Q: The target is a DUF3261 domain-containing protein from Paraglaciecola: MSPNSFNFGLLVITLCLLSCNTLKLQSNQVKLSEQASYFIQAVPDELVGHTSLQKLQVAEQDNQHEFLLQTELAEDSIQMVGFSLSGIELFQLTWRQNDEVVVSKSIAMSDIPAQQLLAYYQLCNWPLVDIKNGLIGIDVLLSNGHSAKREFFESGSLSFSVTQNKHITQLIHHLDNYQITIETLD

The starting minibinder is: GKRLEDLTPDEFVEVLKEAQRKRKERAASGDDPEARRAMADPRPNENGESKSMQVLREDVEEEVAAR

Predicted complex (target, then binder):
């Protein structure tokens, strides 16, 4: 084996890695837990054209992270961008109906991947009938008939809950011991 | 004007709010189906940005420069 053949193989591997670092295709079936998942659902007609600007605070055991999330809903697509509070772009996510999720190379903020933020966005904001169509291995119910609280059950055990009060939405993940506080800024 | 890294977090939030307001105003005043379809197209360009996100970045930069 000559040094030239080794150097050429290293160059090819390096070029391939550079090509892969710009865009990442993610399944539109988003894992919620070891046994539960959610298929990203179409934008409901009543939400087409909506945009939102939110501040997310993710609390994970000993860590807290805050960032901004800009979301745009179109007839057959969704676009999201995350910013740090200082204005650094953290990720870009695009999803076209019936396609995989495309995530541009991102700076890690937390253990929650960008496509899971899209799933949670829908689980918080889509009508129940629409999100039920996408849930696998997990069920959603309104807590005691209160429309402001959604409880998600895996095999009868509460996995996570979403409570909405005015401009604040709180997702508490009971099984994985983290929470997301979402403040609507617009 | 100011630069992006000179903003406090509260100032950056206000920049994003103003950029969003301008985007909503352009959407309401424009009735060009081709422009509307281009903004809704999620396909990223060679830099990994959709048209909508490219415009958002430009709006943010413009707003920061105006301050």
């Amino acid at each position: 084996m000559s040094p030239n053949s080794f150097n050429f193989g290293l160059l090819v591997i390096t070029l391939c890695l550079l090509s892969c670092n710009t865009l990442k295709l993610q399944s539109n079936q988003v894992k919620l837990s070891e046994q539960a998942s959610y298929f990203i659902q179409a934008v409901p007609d009543e939400l087409v054209g909506h945009t939102s600007l939110q501040k997310l605070q993710v609390a994970e055991q000993d860590n807290q992270h805050e960032f901004l999330l800009q979301t745009e809903l179109a007839e057959d697509s969704i676009q999201m961008v995350g910013f740090s509070l200082s204005g650094i772009e953290l990720f870009q996510l695009t999803w076209r109906q019936n396609d995989e999720v495309v995530v541009s190379k991102s700076i890690a903020m937390s253990d929650i991947p960008a496509q899971q933020l899209l799933a949670y966005y829908q689980l918080c904001n889509w009508p129940l009938v629409d999100i039920k169509n996408g849930l696998i291995g997990i069920d959603v119910l309104l807590s005691n008939g209160h429309s402001a609280k959604r409880e998600f059950f895996e095999s009868g055990s509460l996995s996570f809950s979403v409570t909405q009060n005015k401009h604040i939405t709180q997702l508490i993940h009971h099984l994985d011991n983290y929470q997301i506080t979402i403040e609507t800024l617009d | 004007g100011k630069r992006l890294e000179d903003l406090t977090p509260d100032e950056f939030v206000e920049v994003l709010k103003e950029a969003q307001r301008k985007r909503k105003e352009r959407a309401a005043s424009g009735d060009d189906p081709e422009a509307r379809r281009a903004m809704a197209d999620p396909r990223p360009n060679e830099n990994g940005e959709s048209k909508s996100m490219q415009v958002l970045r430009e709006d943010v930069e413009e707003e920061v420069a105006a301050r």

Where do they meet?

A: Mostly on the target's strands. The binder's first helix lays Phe12, Val13 and Leu16 on a hydrophobic patch that includes target Leu53, Leu68 and Phe83. Binder Arg23, Ser50 and Ser52 meet a polar area around target Glu72 and Gln79. All structures and binding effects here are computed, so they are plausible estimates rather than measurements.

Q: Would the binder bind better or worse after K17R/R23L/M53A?

A: Worse, by prediction. Leu23 cannot keep the salt bridge to target Glu72, and Ala53 hardly reaches target Val81 and Gln92, where methionine packed. Arg17 retains the hydrogen bond to the backbone of target Leu185. Either loss could be responsible.

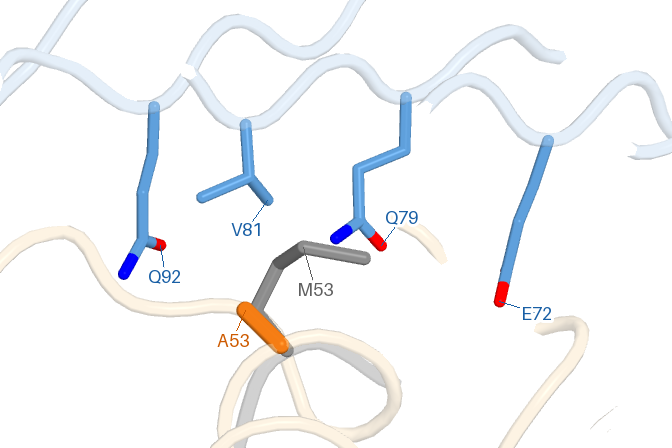
M53A near target Gln79, Val81 and Gln92, with the old side chain gray, the new one orange and target residues blue. Each close-up shows one of several predicted models, with close polar atoms joined by dashes; the text follows the consensus of the predictions, so the two can differ.

Q: For Q20R, which way does binding move?

A: Upward, in the model. Like glutamine, this first-helix arginine hydrogen-bonds to target Thr51, but it also bonds to the target's Ser52 backbone, lies against Leu53 and Gln70, and forms a salt bridge with Asp186. Its length and positive charge seem to suit that spot. This mutant becomes the parent, the base for further mutations.

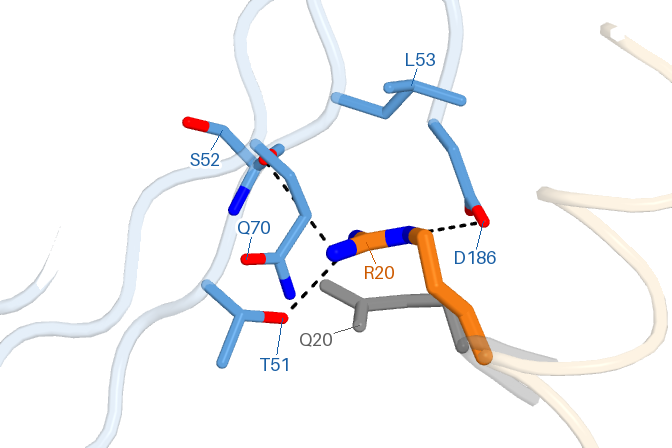
Q20R with target Thr51, Ser52, Leu53, Gln70 and Asp186.

Q: If R20I/K24H/E49Y were made, would binding suffer?

A: Yes, it is predicted to. Ile20 still touches target Leu53 and Gln70 but loses arginine's hydrogen bonds and salt bridge. New contacts, His24 with target Thr51 and Tyr49 with target Lys105, apparently do not compensate.

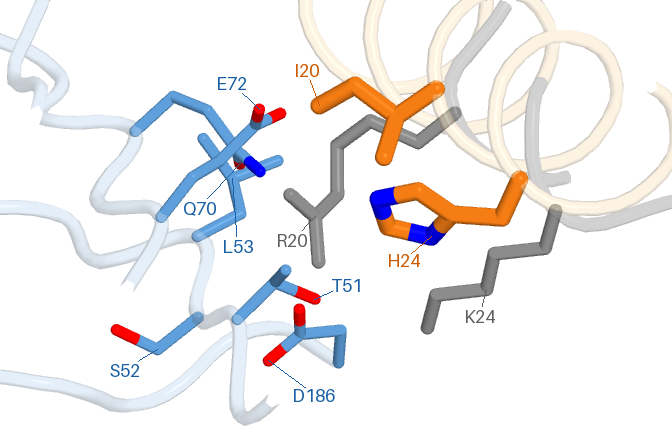
R20I/K24H with target Thr51, Leu53, Gln70 and Asp186.

Q: Would you expect P9E to destabilise the complex?

A: Yes, it is likely destabilised. Either residue rests on target Leu85, but several contacts elsewhere disappear, including binder Leu4 against target Gly87. A charge may sit poorly beside that leucine.

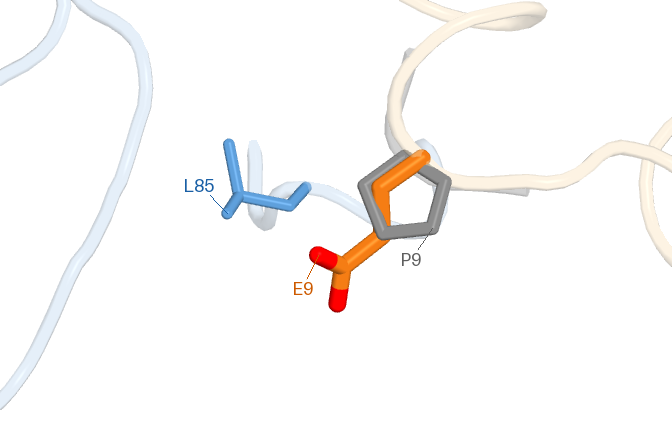
P9E beside target Leu85.

Q: Is V13A/L16F/S50R a poorer binder than the parent?

A: Yes, far poorer by prediction, with no reliable placement from which to read contacts. Ala13 shrinks a side chain that covered target Leu68 and Leu185, Phe16 may crowd target Leu53 and Phe83, and Arg50 replaces a serine bonded to target Gln79. Their effects cannot be separated.

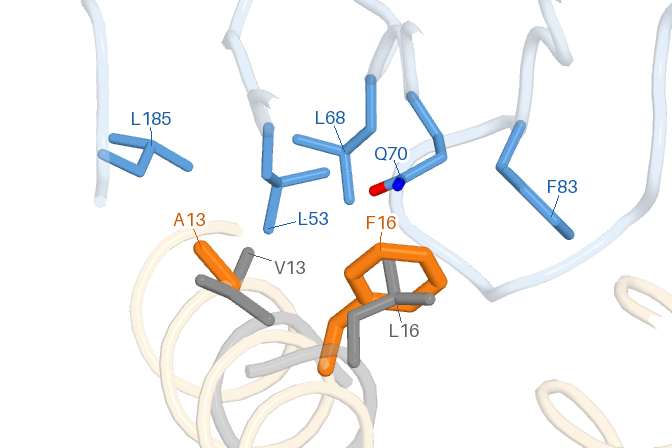
V13A/L16F with target Leu53, Leu68, Phe83 and Leu185.

Q: Is binding better or worse after P9M?

A: Neither, it is expected to be similar. Met9 keeps target Leu85 and also reaches target Lys55 and Leu68, while binder Val13 trades target Leu68 for Leu53. Gains and losses may cancel, and the parent keeps proline.

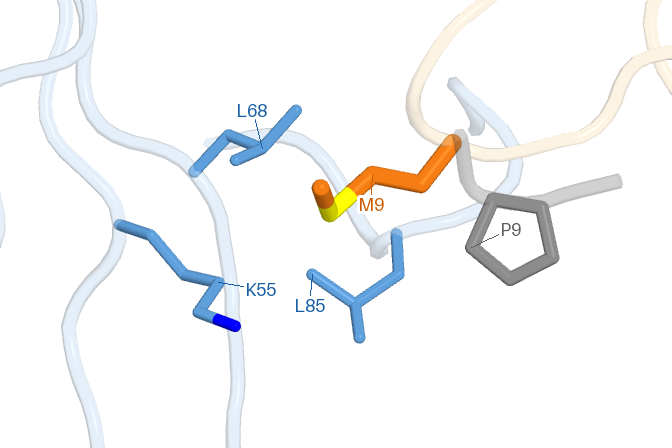
P9M with target Lys55, Leu68 and Leu85.

Q: Which direction does binding take with A40L/E46Q/N47L?

A: Downward, as modelled. Leu40, in the second helix, only grazes the target, and loop residues 46 and 47 lose their faint contact with target Thr22. The binder shifts, and its Pro42 leaves target Ser77 and Gln79. The mutated residues' own contacts explain little.

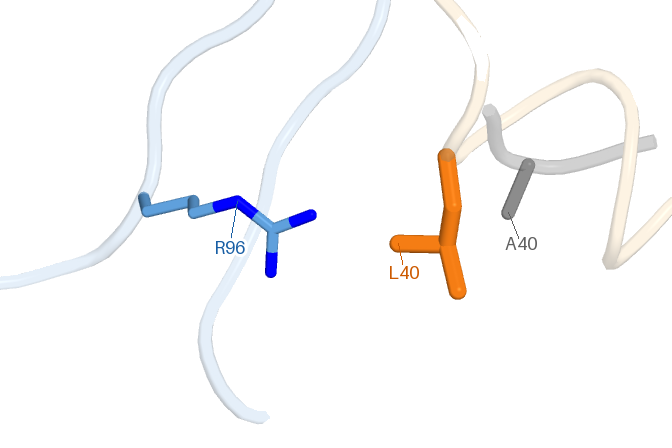
A40L near target Arg96, with the old binder laid onto the new pose.

Q: Would binding suffer with L16I/P44E/L56V?

A: Yes, severely, according to the model, which finds no convincing arrangement. In the parent, Leu16 sits on target Leu53 and Phe83, Pro44 on target Leu23, and Leu56 on target Gln70. Beta-branched replacements may fit the helices poorly, and losing proline may loosen the loop.

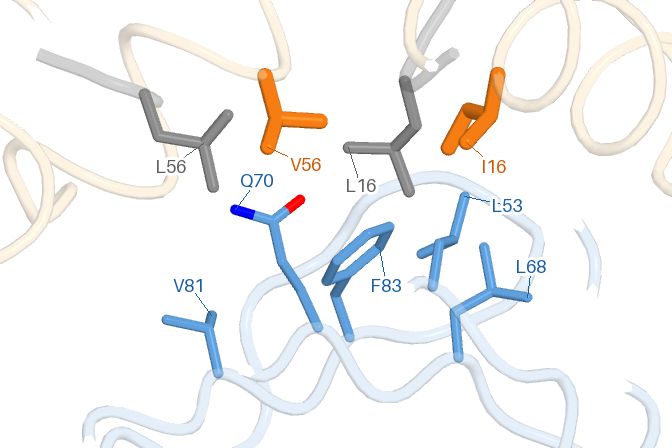
L16I/L56V with target Leu53, Gln70 and Phe83.

Q: Should R20H/M53K/R57K destabilise the complex?

A: Yes, a large loss is predicted. His20 hydrogen-bonds to target Asp186 but gives up the salt bridge and the bonds to target Thr51 and Ser52. Lys53 pairs with target Glu89, yet puts a charge against the target's hydrophobic Val81. Either could be costly. Lys57 makes no lasting contact.

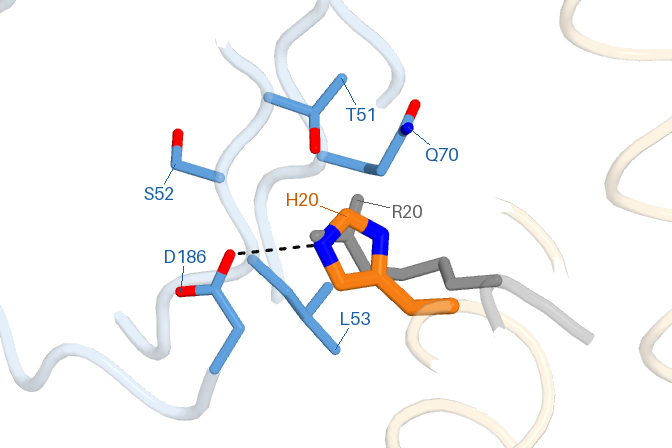
R20H with target Thr51, Ser52, Leu53 and Asp186.

Q: Is K17L/P42L/E58R a poorer binder than the parent?

A: No, it is a better one by prediction, and becomes the parent. Leu17 extends lysine's contact with target Leu185 to Leu53 and Asp186. The pose shifts: loop residue 42 leaves target Ser77, Gln79 and Arg96 for Gly49, Thr51 and Glu72, while binder Pro44 settles on target Ser77 and Thr94. Arg58 has no steady partner. The added packing or the reseated loop may explain the gain.

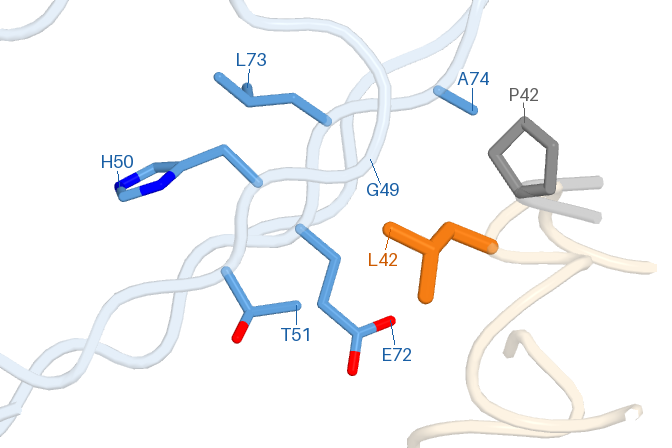
P42L with target Gly49, Thr51 and Glu72, the old binder laid onto the new pose.

Q: Would it bind better or worse after S50T/L56A/D59I?

A: Far worse, the model suggests, and its position becomes uncertain. The parent's Ser50 hydrogen-bonds to target Glu72 and Gln79, where threonine's extra methyl may not fit. Ala56 probably falls short of target Gln70. Binder Asp59 has no regular contact to lose.

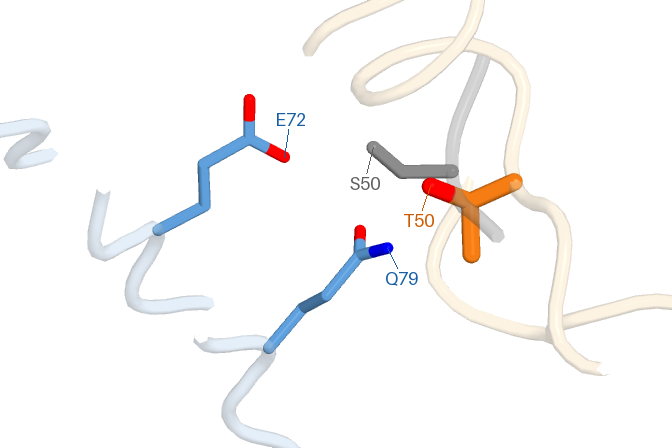
S50T with target Glu72 and Gln79, the mutant laid onto the parent's pose.

Q: For L17M/K24R/D59N, which way does binding go?

A: Upward: predicted binding improves, and this is the new parent. Met17 keeps only target Leu185, Arg24 preserves lysine's salt bridge to target Asp186, and Asn59 stays off the interface. These contacts do not explain the gain.

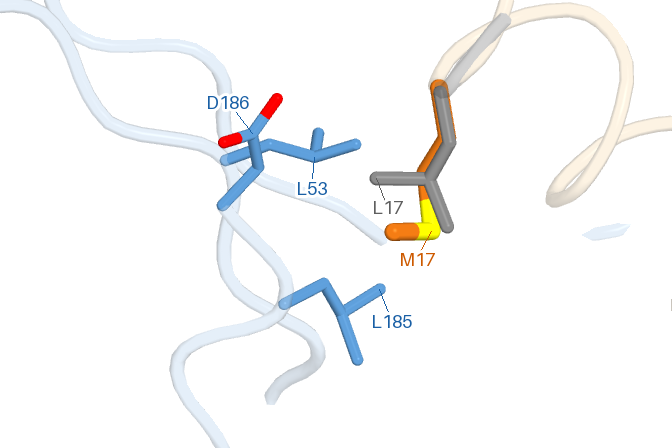
L17M with target Leu53, Leu185 and Asp186.

Q: If E46D/E49Y/R57E were made, would binding suffer?

A: Yes, heavily, by prediction. Arg57, in the third helix, forms a salt bridge with target Glu89, so glutamate there probably turns attraction into repulsion. Binder residues 46 and 49 remain marginal, though the loop also loses hydrogen bonds to target Glu72, Gln79 and Thr94.

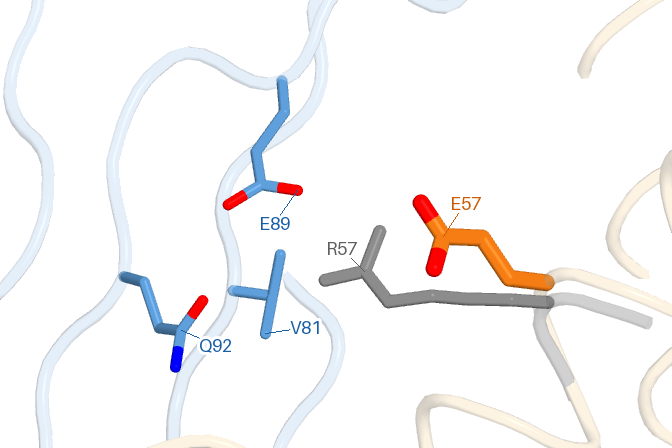
R57E with target Val81, Glu89 and Gln92.

Q: Would you expect V13L/M17R/S50T to destabilise the complex?

A: Yes, it is expected to be much less stable, and no trustworthy pose emerges. Leu13 may crowd target Leu68, Arg17 would bring charge toward target Leu185, and Thr50 may disturb the bonds to target Glu72 and Gln79. None is tested alone.

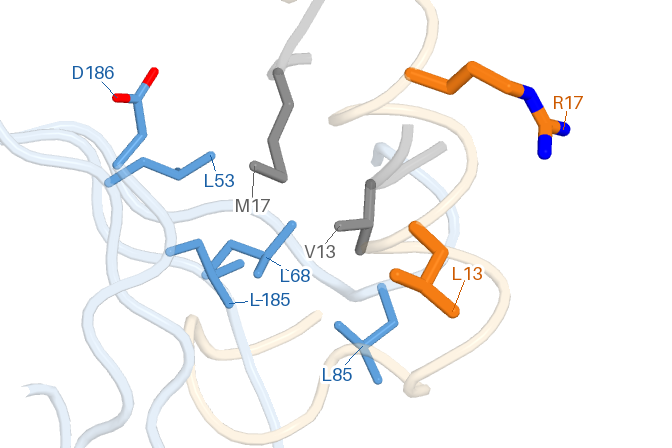
V13L/M17R with target Leu68 and Leu185, the mutant laid onto the parent's pose.

Q: Is F12E/E49L/M53Q a poorer binder than the parent?

A: Yes, far poorer in the model, which cannot place it with confidence. The parent's Phe12 covers target Leu68, Phe83, Ser86 and Gly87, and its Met53 covers target Val81 and Phe83. Polar replacements plausibly undo that hydrophobic packing, whereas binder Glu49 has little contact to lose.

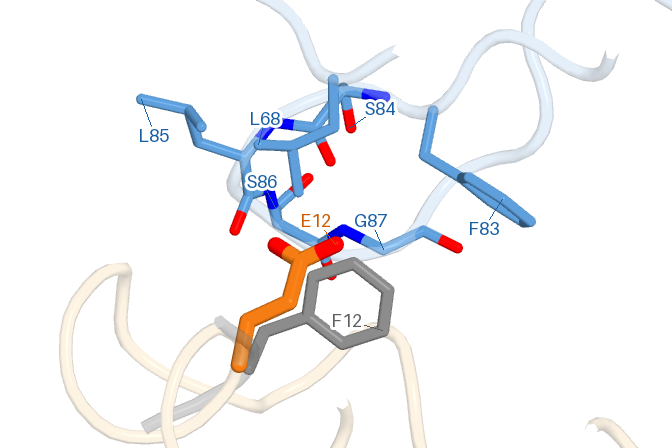
F12E with target Leu68, Phe83, Ser86 and Gly87, the mutant laid onto the parent's pose.

Q: Better or worse after P9S/M17W/E46W?

A: Much worse, as computed. Ser9 still meets target Leu85, and Trp46 only brushes target Arg96. Trp17 swaps packing against target Leu185 for a hydrogen bond to its backbone. Such modest changes leave the size of the drop unexplained.

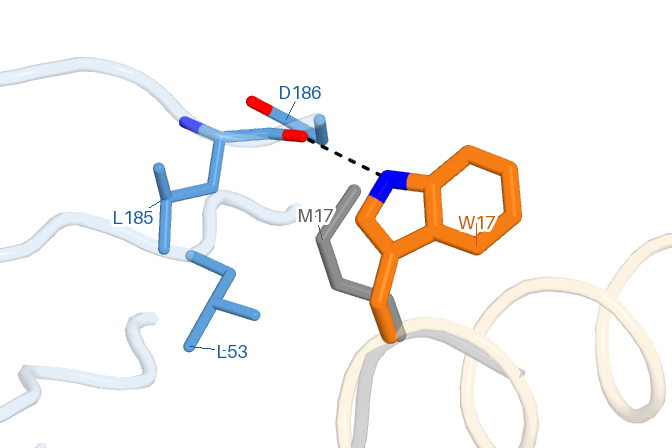
M17W with target Leu53, Leu185 and Asp186.

Q: Which design is best overall?

A: The one carrying K17M/Q20R/K24R/P42L/E58R/D59N. It is predicted to bind far better than the start, with a confidently modelled interface: GKRLEDLTPDEFVEVLMEARRKRRERAASGDDPEARRAMADLRPNENGESKSMQVLRRNVEEEVAAR

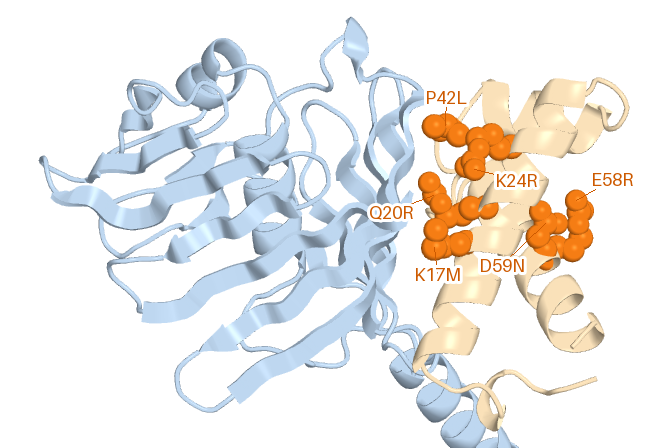
The final complex, target pale blue and binder pale orange, with side chains that differ from the start as orange spheres.

Q: What does this target want from a binder?

A: The predictions favor hydrophobic packing bordered by matched charges. Binder Phe12, Val13, Leu16 and Met53 cover the patch formed by target Leu53, Leu68, Val81 and Phe83. Around it, binder Met17 meets target Leu185 and binder Leu56 meets target Gln70, while proline or methionine at position 9 suits target Leu85.

Arginine at binder position 20 is the only gain isolated by a single mutation, combining hydrogen bonds, packing and a salt bridge to target Asp186. Binder Arg23, Arg24 and Arg57 pair with target Glu72, Asp186 and Glu89 respectively. The binder's small, polar Ser50 and Ser52 serve the area around target Glu72 and Gln79, and its Leu42 and Pro44 seat the loop on the strands.

The predictions argue against glutamate at binder position 9. They also disfavor polar or charged residues on the hydrophobic patch, reshaping positions 13, 16 or 56, replacing binder Arg20 or Ser50, and placing an acid opposite target Glu89, though these warnings rest on combined mutations and are less certain individually.